The target was a nucleotidyltransferase from Armatimonadota, possibly a single domain of the protein.

Target sequence: MHPDWIELLQLLRSHEVKFLVVGSTALAVHARPRYTEDIDLWLEKTEENVHRLCEALNEFGLSIEEAKLRPFWQEERQMVTLGSKPQRIDLLNFMAEDSFEDAWGRGVFAEFSGVEVKVIGMEDFIRAKRAAGRPKDLADLELMREVLGDLPG

Starting minibinder sequence: SPELEAAQRKMRRLAKKLIKLRGEYRKVYALYKKAGGLDRRALKKELDRLKNQMYYIIMIQIFNLDVLPKEEQKEVKKLHKGVAQDVQASQ

In silico complex, binder last:
Amino acid sequence: MHPDWIELLQLLRSHEVKFLVVGSTALAVHARPRYTEDIDLWLEKTEENVHRLCEALNEFGLSIEEAKLRPFWQEERQMVTLGSKPQRIDLLNFMAEDSFEDAWGRGVFAEFSGVEVKVIGMEDFIRAKRAAGRPKDLADLELMREVLGDLPG
Amino acid sequence: SPELEAAQRKMRRLAKKLIKLRGEYRKVYALYKKAGGLDRRALKKELDRLKNQMYYIIMIQIFNLDVLPKEEQKEVKKLHKGVAQDVQASQ
């Protein structure tokens, strides 16, 4: 993982930003080196969380006015992209049609390069892949089906 | 390579943890089937917690199976299927 992204994750955690690591690439990085172009984070859609996000991003060096981030807690289906390929992080305020609070409860803490992060649970991961429906997402679901048979959820 | 060996060790530790969690799940489920009232509610929360932890390990292992030798991949897949069946049967 790029050192700047490790620093960003550390800052998100130290500012108590509430987020779930989503996407199959984050899971692949956890156990072995497989380079990925994207890391996806699902953030709680509240004013307080976006305020903390803004503080973390500005400590990181982005110089963002909080007013420009207001849509992230006031609007549906917002995405903010940081960086560019091959080293990109996507921040989302939504995932499928799921409740963030419910998904948070099914999430599990894991360590990424010395940073403790909460990772989306399998049932929510499957729902997210089904909703997105891109060829890559369907391939991930097929891989899980080949191992598990009938998928939960 | 040292990176591959480290990944294999992580996958093997996760498999051992999954086996332990599966045993705990079965014990809690046996108690849950006989329980009522507040005890049943507390045991259901424990089943959900164990399920979430087992599912997390399975998810990591599925996307990293190829670091293991083929015979070990077969063993891990069998374990994953068994855990999923246990959880489905208890739902």

However plausible they appear, all structures and binding effects described here were computed rather than measured.

## Mutant 1

The pair Q53→E and V76→L was flagged as a predicted affinity gain over the starting design. Binder position 53, in helix 2, only grazed target V108 as either residue, and position 76, in helix 3, made no persistent target contact before or after. The contacts therefore did not explain the gain, and neither mutation could be credited alone. Both were carried into the template, the best design so far, which was replaced only when a mutant improved on it.

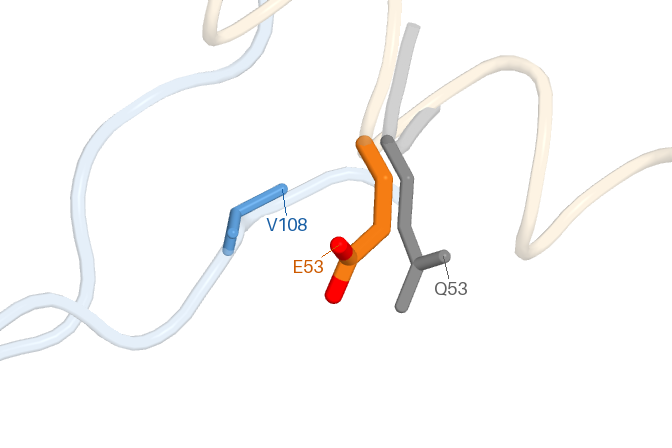
Close-up of Q53→E near target V108, with the old side chain in gray, the new one in orange and target residues in blue. Throughout, dashed lines are the polar contacts of just the one model drawn; the text counts only contacts that most of the models share.

## Mutant 2

Binding was examined for N64→A, and the prediction was parity with the template. In binder helix 2, N64 had hydrogen-bonded to the backbone of target L27 and rested against target A31. Alanine lost the bond and only brushed A31. The bond thus appeared dispensable, perhaps because water can satisfy the same polar groups.

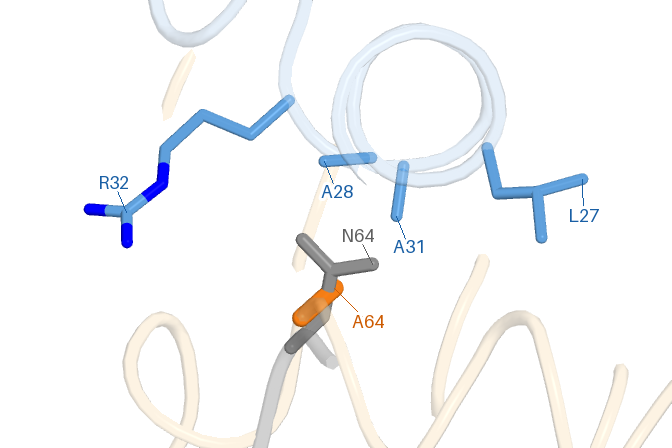
Close-up of N64→A with target L27, A28, A31 and R32.

## Mutant 3

Carrying E3→Q and I62→R, the binder was predicted to interact far more weakly than the template, and it could not be placed reliably on the target. E3, in helix 1, had made no lasting contact, whereas I62, in helix 2, had nestled among target L143, M144, V147 and L148. Forcing a long, charged arginine into that hydrophobic patch was the likelier cause, although the mutations were not tested separately.

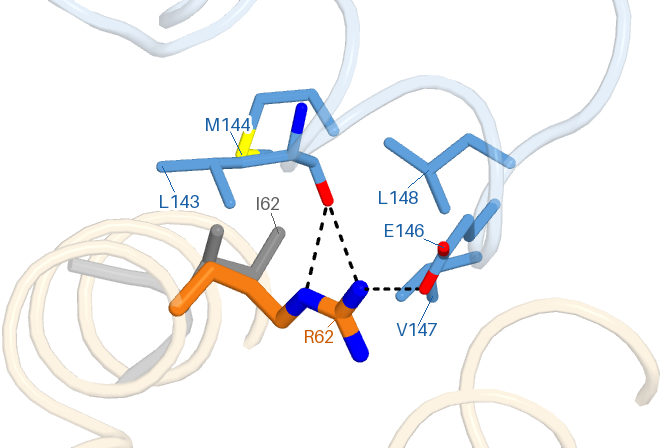
Close-up of I62→R with target L143, M144, E146, V147 and L148.

## Mutant 4

The binder was altered by K81→E, and its modelled grip loosened greatly. K81, in helix 3, had lightly touched target V147, L148 and G149. Glutamate made no stable contact, and binder V67 lost its packing against target R32. Charge reversal near a target segment bearing E146 and D150 may have been unfavorable, but the contacts alone did not explain so large a loss.

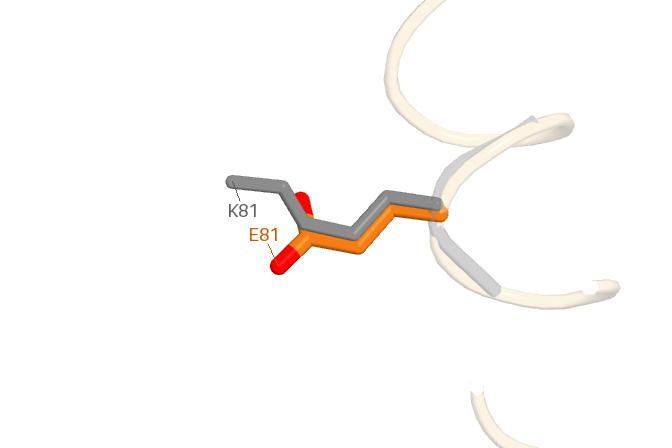
Close-up of K81→E, with the old binder superposed on the new pose and no target residue near enough to be drawn.

## Mutant 5

E3→W was flagged as having little predicted effect on affinity. Glutamate at this helix 1 position had not engaged the target consistently, while tryptophan lay against target P33. Aromatic rings often pair well with proline, but this contact was probably too peripheral to matter.

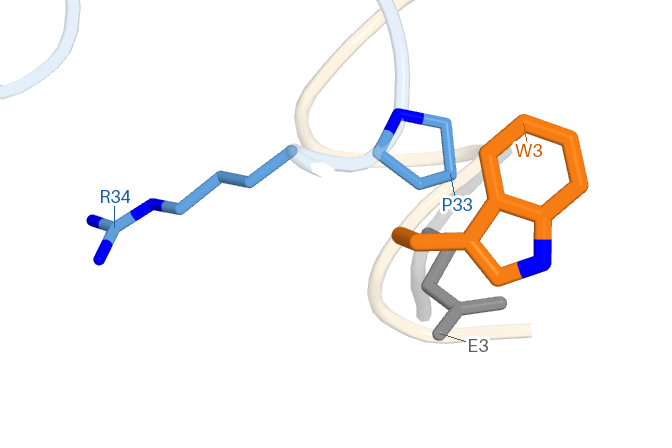
Close-up of E3→W with target P33 and R34.

## Mutant 6

For I60→T, computed binding was on a par with the template. Both β-branched residues leaned on target H30 from binder helix 2, suggesting that this site tolerated a smaller, more polar side chain. Binder I58 shifted from target M122 to L148, and binder Q88 gained a hydrogen bond to the backbone of target D150, without net benefit.

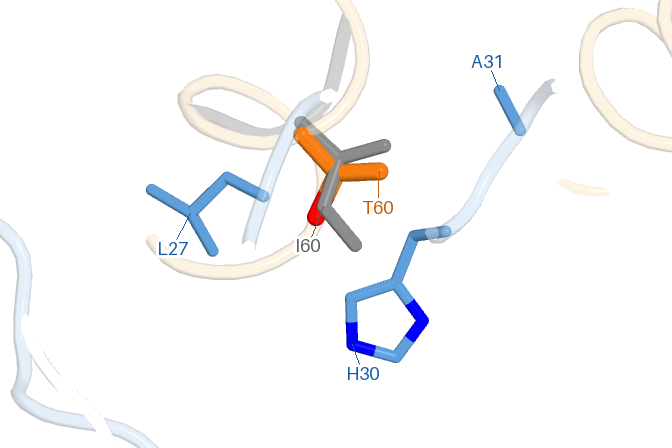
Close-up of I60→T with target L27, H30 and A31.

## Mutant 7

With N52→D, the binder formed a weaker predicted interaction than the template. Aspartate preserved this helix 2 position's contact with target R106 but brought a negative charge close to target E123. The resulting repulsion probably outweighed any attraction to the arginine. The hydrogen bond from binder N64 to target L27 also disappeared, although mutant 2 had tolerated that loss.

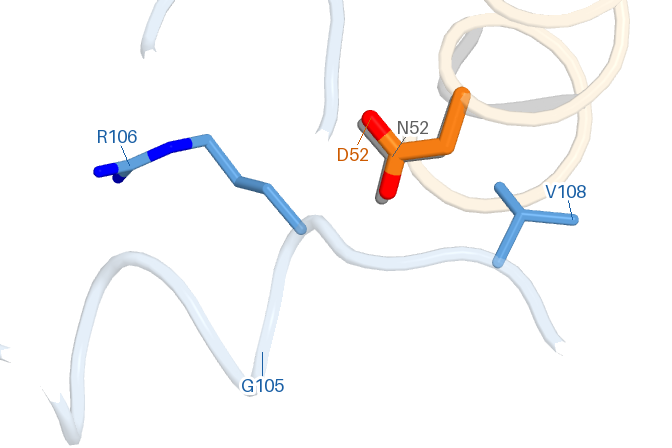
Close-up of N52→D with target G105, R106 and V108.

## Mutant 8

K77→Q loosened the binder's predicted hold on the target. Both side chains lay against target V147 from helix 3. Binder Y56 and K81 gained contacts with target L27 and V147, respectively, and the N64 hydrogen bond was lost. These shifts offered no clear explanation, but removing a positive charge near target E146 may have contributed.

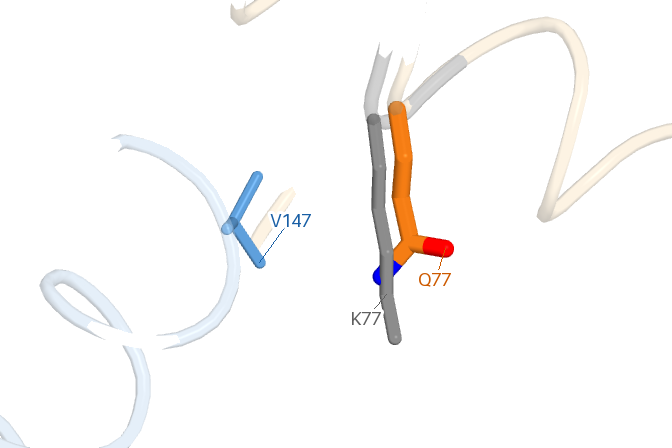
Close-up of K77→Q with target V147.

## Mutant 9

M59→S was flagged as a predicted affinity loss. From helix 2, methionine had reached into a hydrophobic pocket formed by target L27, M122 and F125. Serine only skimmed target L27, M122 and M144, and the N64 hydrogen bond was again absent. The short, polar side chain probably left the pocket underfilled.

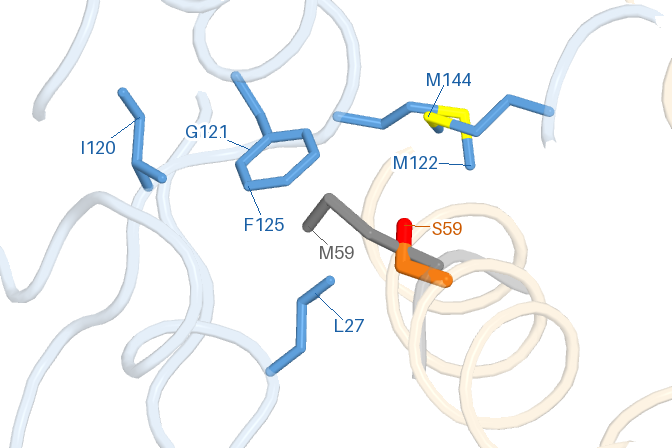
Close-up of M59→S with target L27, M122, F125 and M144.

## Mutant 10

When Y55→M was examined, predicted binding fell below that of the template. The tyrosine, in helix 2, had spanned target M122, E123 and P152, whereas methionine retained only M122. A new contact between binder Y56 and target L27 did not compensate. The broad ring apparently covered this surface better than a narrow, flexible chain.

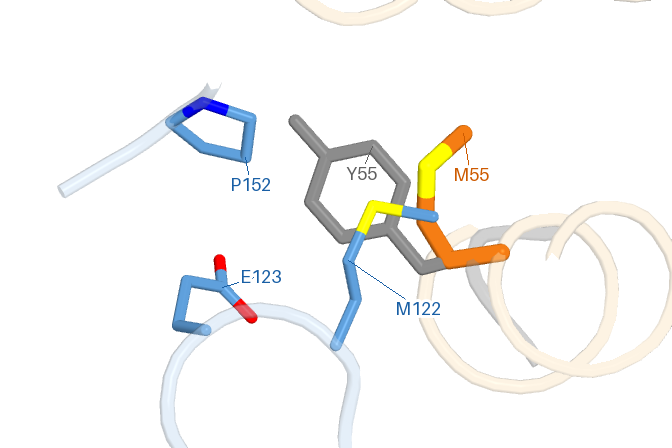
Close-up of Y55→M with target M122, E123 and P152.

## Mutant 11

Carrying H80→A, the binder formed a stronger predicted interaction than the template. Histidine in helix 3 had pressed against target V147, while alanine only grazed V147 and L148. Elsewhere, binder I58 and K81 gained packing against target L148, as did binder A7 against target A31. Removing the bulky, polar ring may have let the helices settle more closely onto the target. This mutant became the template.

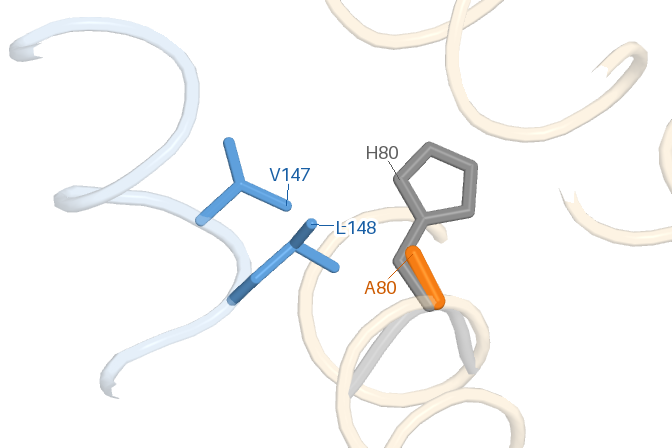
Close-up of H80→A with target V147 and L148.

## Mutant 12

The new template was altered by M59→F, which loosened its modelled grip. Methionine had contacted target L27, G121, M122 and F125, whereas phenylalanine kept the last two and reached M144 instead. Binder A7, I58 and F63 also lost contacts with target A31, L148 and S24, respectively. Together with M59→S, this suggested that the pocket required a hydrophobic side chain flexible enough to follow its shape.

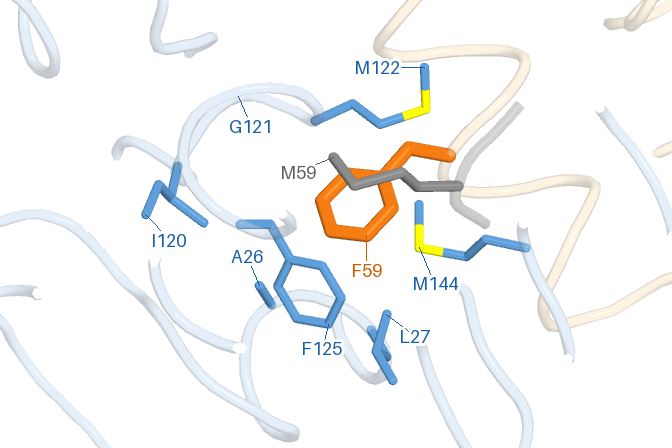
Close-up of M59→F with target L27, G121, M122, F125 and M144.

## Mutant 13

The reversion L76→V, combined with A84→F, was flagged as neutral for predicted affinity. Position 76 remained out of steady contact. Also in helix 3, A84 had just reached target L148, while phenylalanine lay against target M122, L148 and P152. Binder K10 and N64 gained contacts with target V29, but binder Y55 lost target P152, A7 lost target A31, and Y56 lost a hydrogen bond to target H30. These changes may have offset one another.

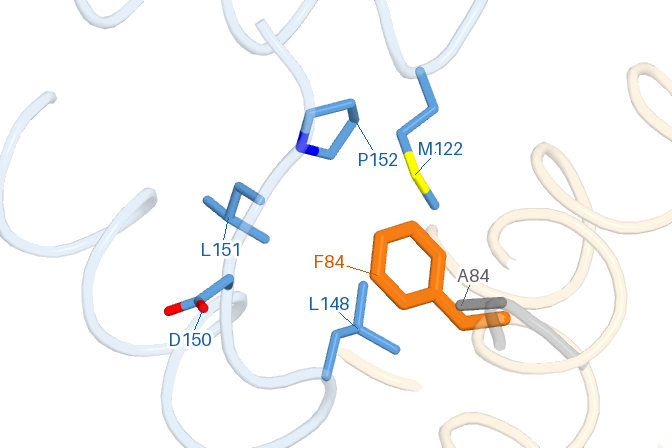
Close-up of A84→F with target M122, L148 and P152.

## Mutant 14

Examined alone, A84→F also gave predicted parity with the template. The ring again covered target M122, L148 and P152, and binder Y55 again lost P152, so the two aromatic residues seemed to compete for one surface. Comparison with mutant 13 suggested that valine and leucine were interchangeable at position 76, at least alongside F84.

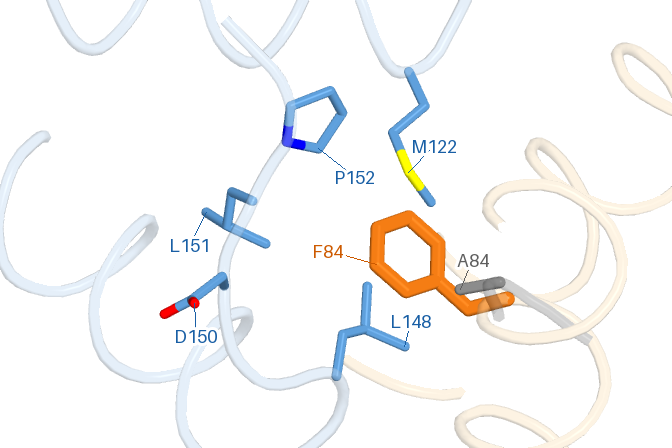
Close-up of A84→F with target M122, L148, D150 and P152.

## Mutant 15

With R41→K, the predicted interaction matched that of the template. Neither residue at this helix 2 position maintained contact with the target, and the positive charge was conserved, consistent with the lack of effect.

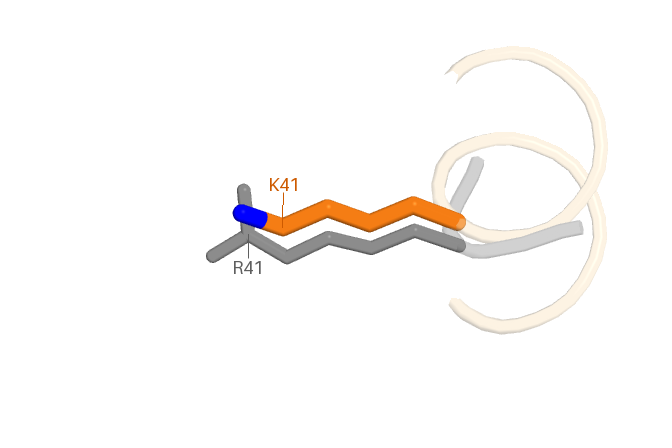
Close-up of R41→K, with no target residue near enough to be drawn.

## Mutant 16

Q88→K left the binder's computed grip essentially as it was. Near the end of helix 3, glutamine had hydrogen-bonded to the backbone of target D150, which lysine only brushed. Either the bond contributed little, or attraction to the aspartate made up for its loss.

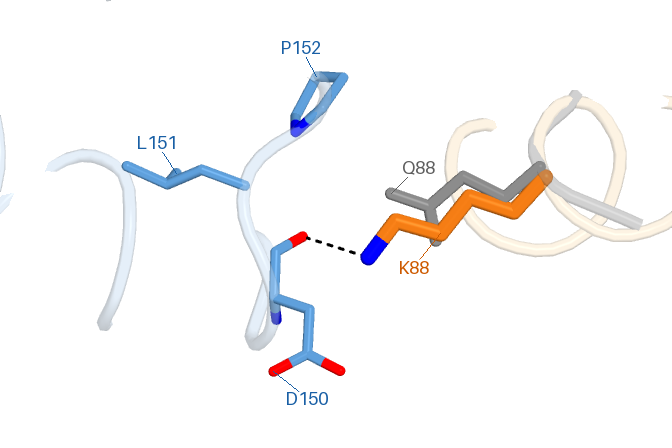
Close-up of Q88→K with target D150, L151 and P152.

## Mutant 17

The combination of I58→V and K77→Y was flagged as a predicted affinity loss. In helix 2, I58 had bridged target M122 and L148, but the shorter valine reached only M122. Tyrosine kept position 77 against target V147, while binder K81 lost its contact with target L148. Thinner packing around L148 and the loss of positive charge, as in K77→Q, were both plausible causes and could not be separated.

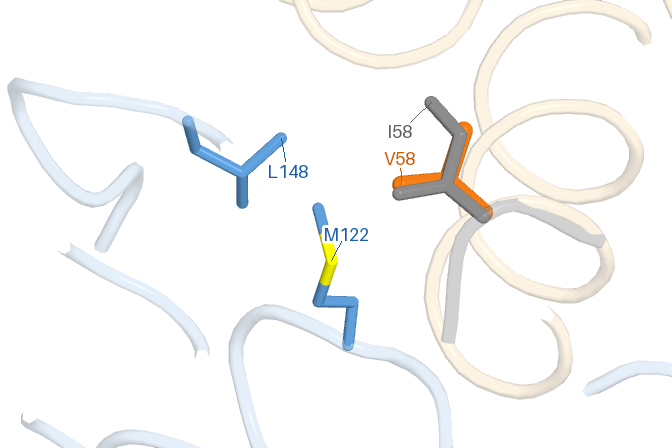
Close-up of I58→V with target M122 and L148.

## Mutant 18

For L38→K with A84→F, predicted binding was comparable to that of the template. Position 38, in helix 2, had no sustained target contact as either residue. F84 once more met target M122, L148 and P152, while binder Y55 and A7 lost target P152 and A31, respectively. Since A84→F alone had been neutral, the added lysine appeared to matter little.

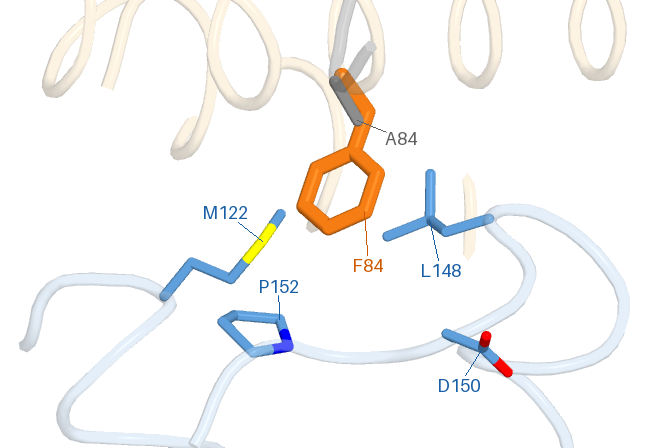
Close-up of A84→F with target M122, L148, D150 and P152.

## Final design and target preferences

Mutant 11, carrying Q53→E, V76→L and H80→A, was the best design overall. It had a confidently modelled interface and was predicted to bind far better than the starting design.

Final sequence: SPELEAAQRKMRRLAKKLIKLRGEYRKVYALYKKAGGLDRRALKKELDRLKNEMYYIIMIQIFNLDVLPKEEQKELKKLAKGVAQDVQASQ

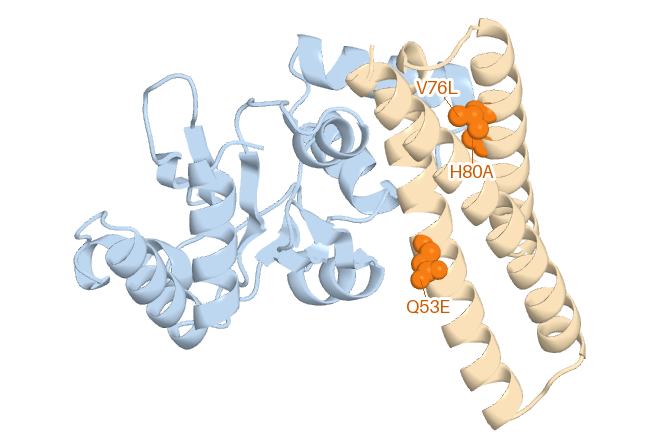
The whole final complex, with the target in pale blue, the binder in pale orange and the side chains that differ from the start as orange spheres.

The predictions favored a hydrophobic face on binder helix 2, fitted to target L27, M122, F125 and the L143–L148 segment. Position 55 did better with a broad aromatic ring, and position 59 with flexible methionine. Isoleucine appeared preferable at 58 and 62, although that evidence came from double mutants. Binder Y56 and F63 also packed extensively, and binder K51 and D66 formed salt bridges with target E123 and R32, but none of these was varied.

Around this core, the predictions favored a neutral residue at binder position 52, lysines at 77 and 81, and a small side chain at 80. They disfavored added negative charge at 52 or 81, a tiny polar or rigid aromatic residue at 59 and, probably, a charge within the hydrophobic patch at 62. Extra aromatic contacts at 3 and 84 brought no predicted benefit, and the hydrogen bonds from 64 and 88 could each be given up without evident cost.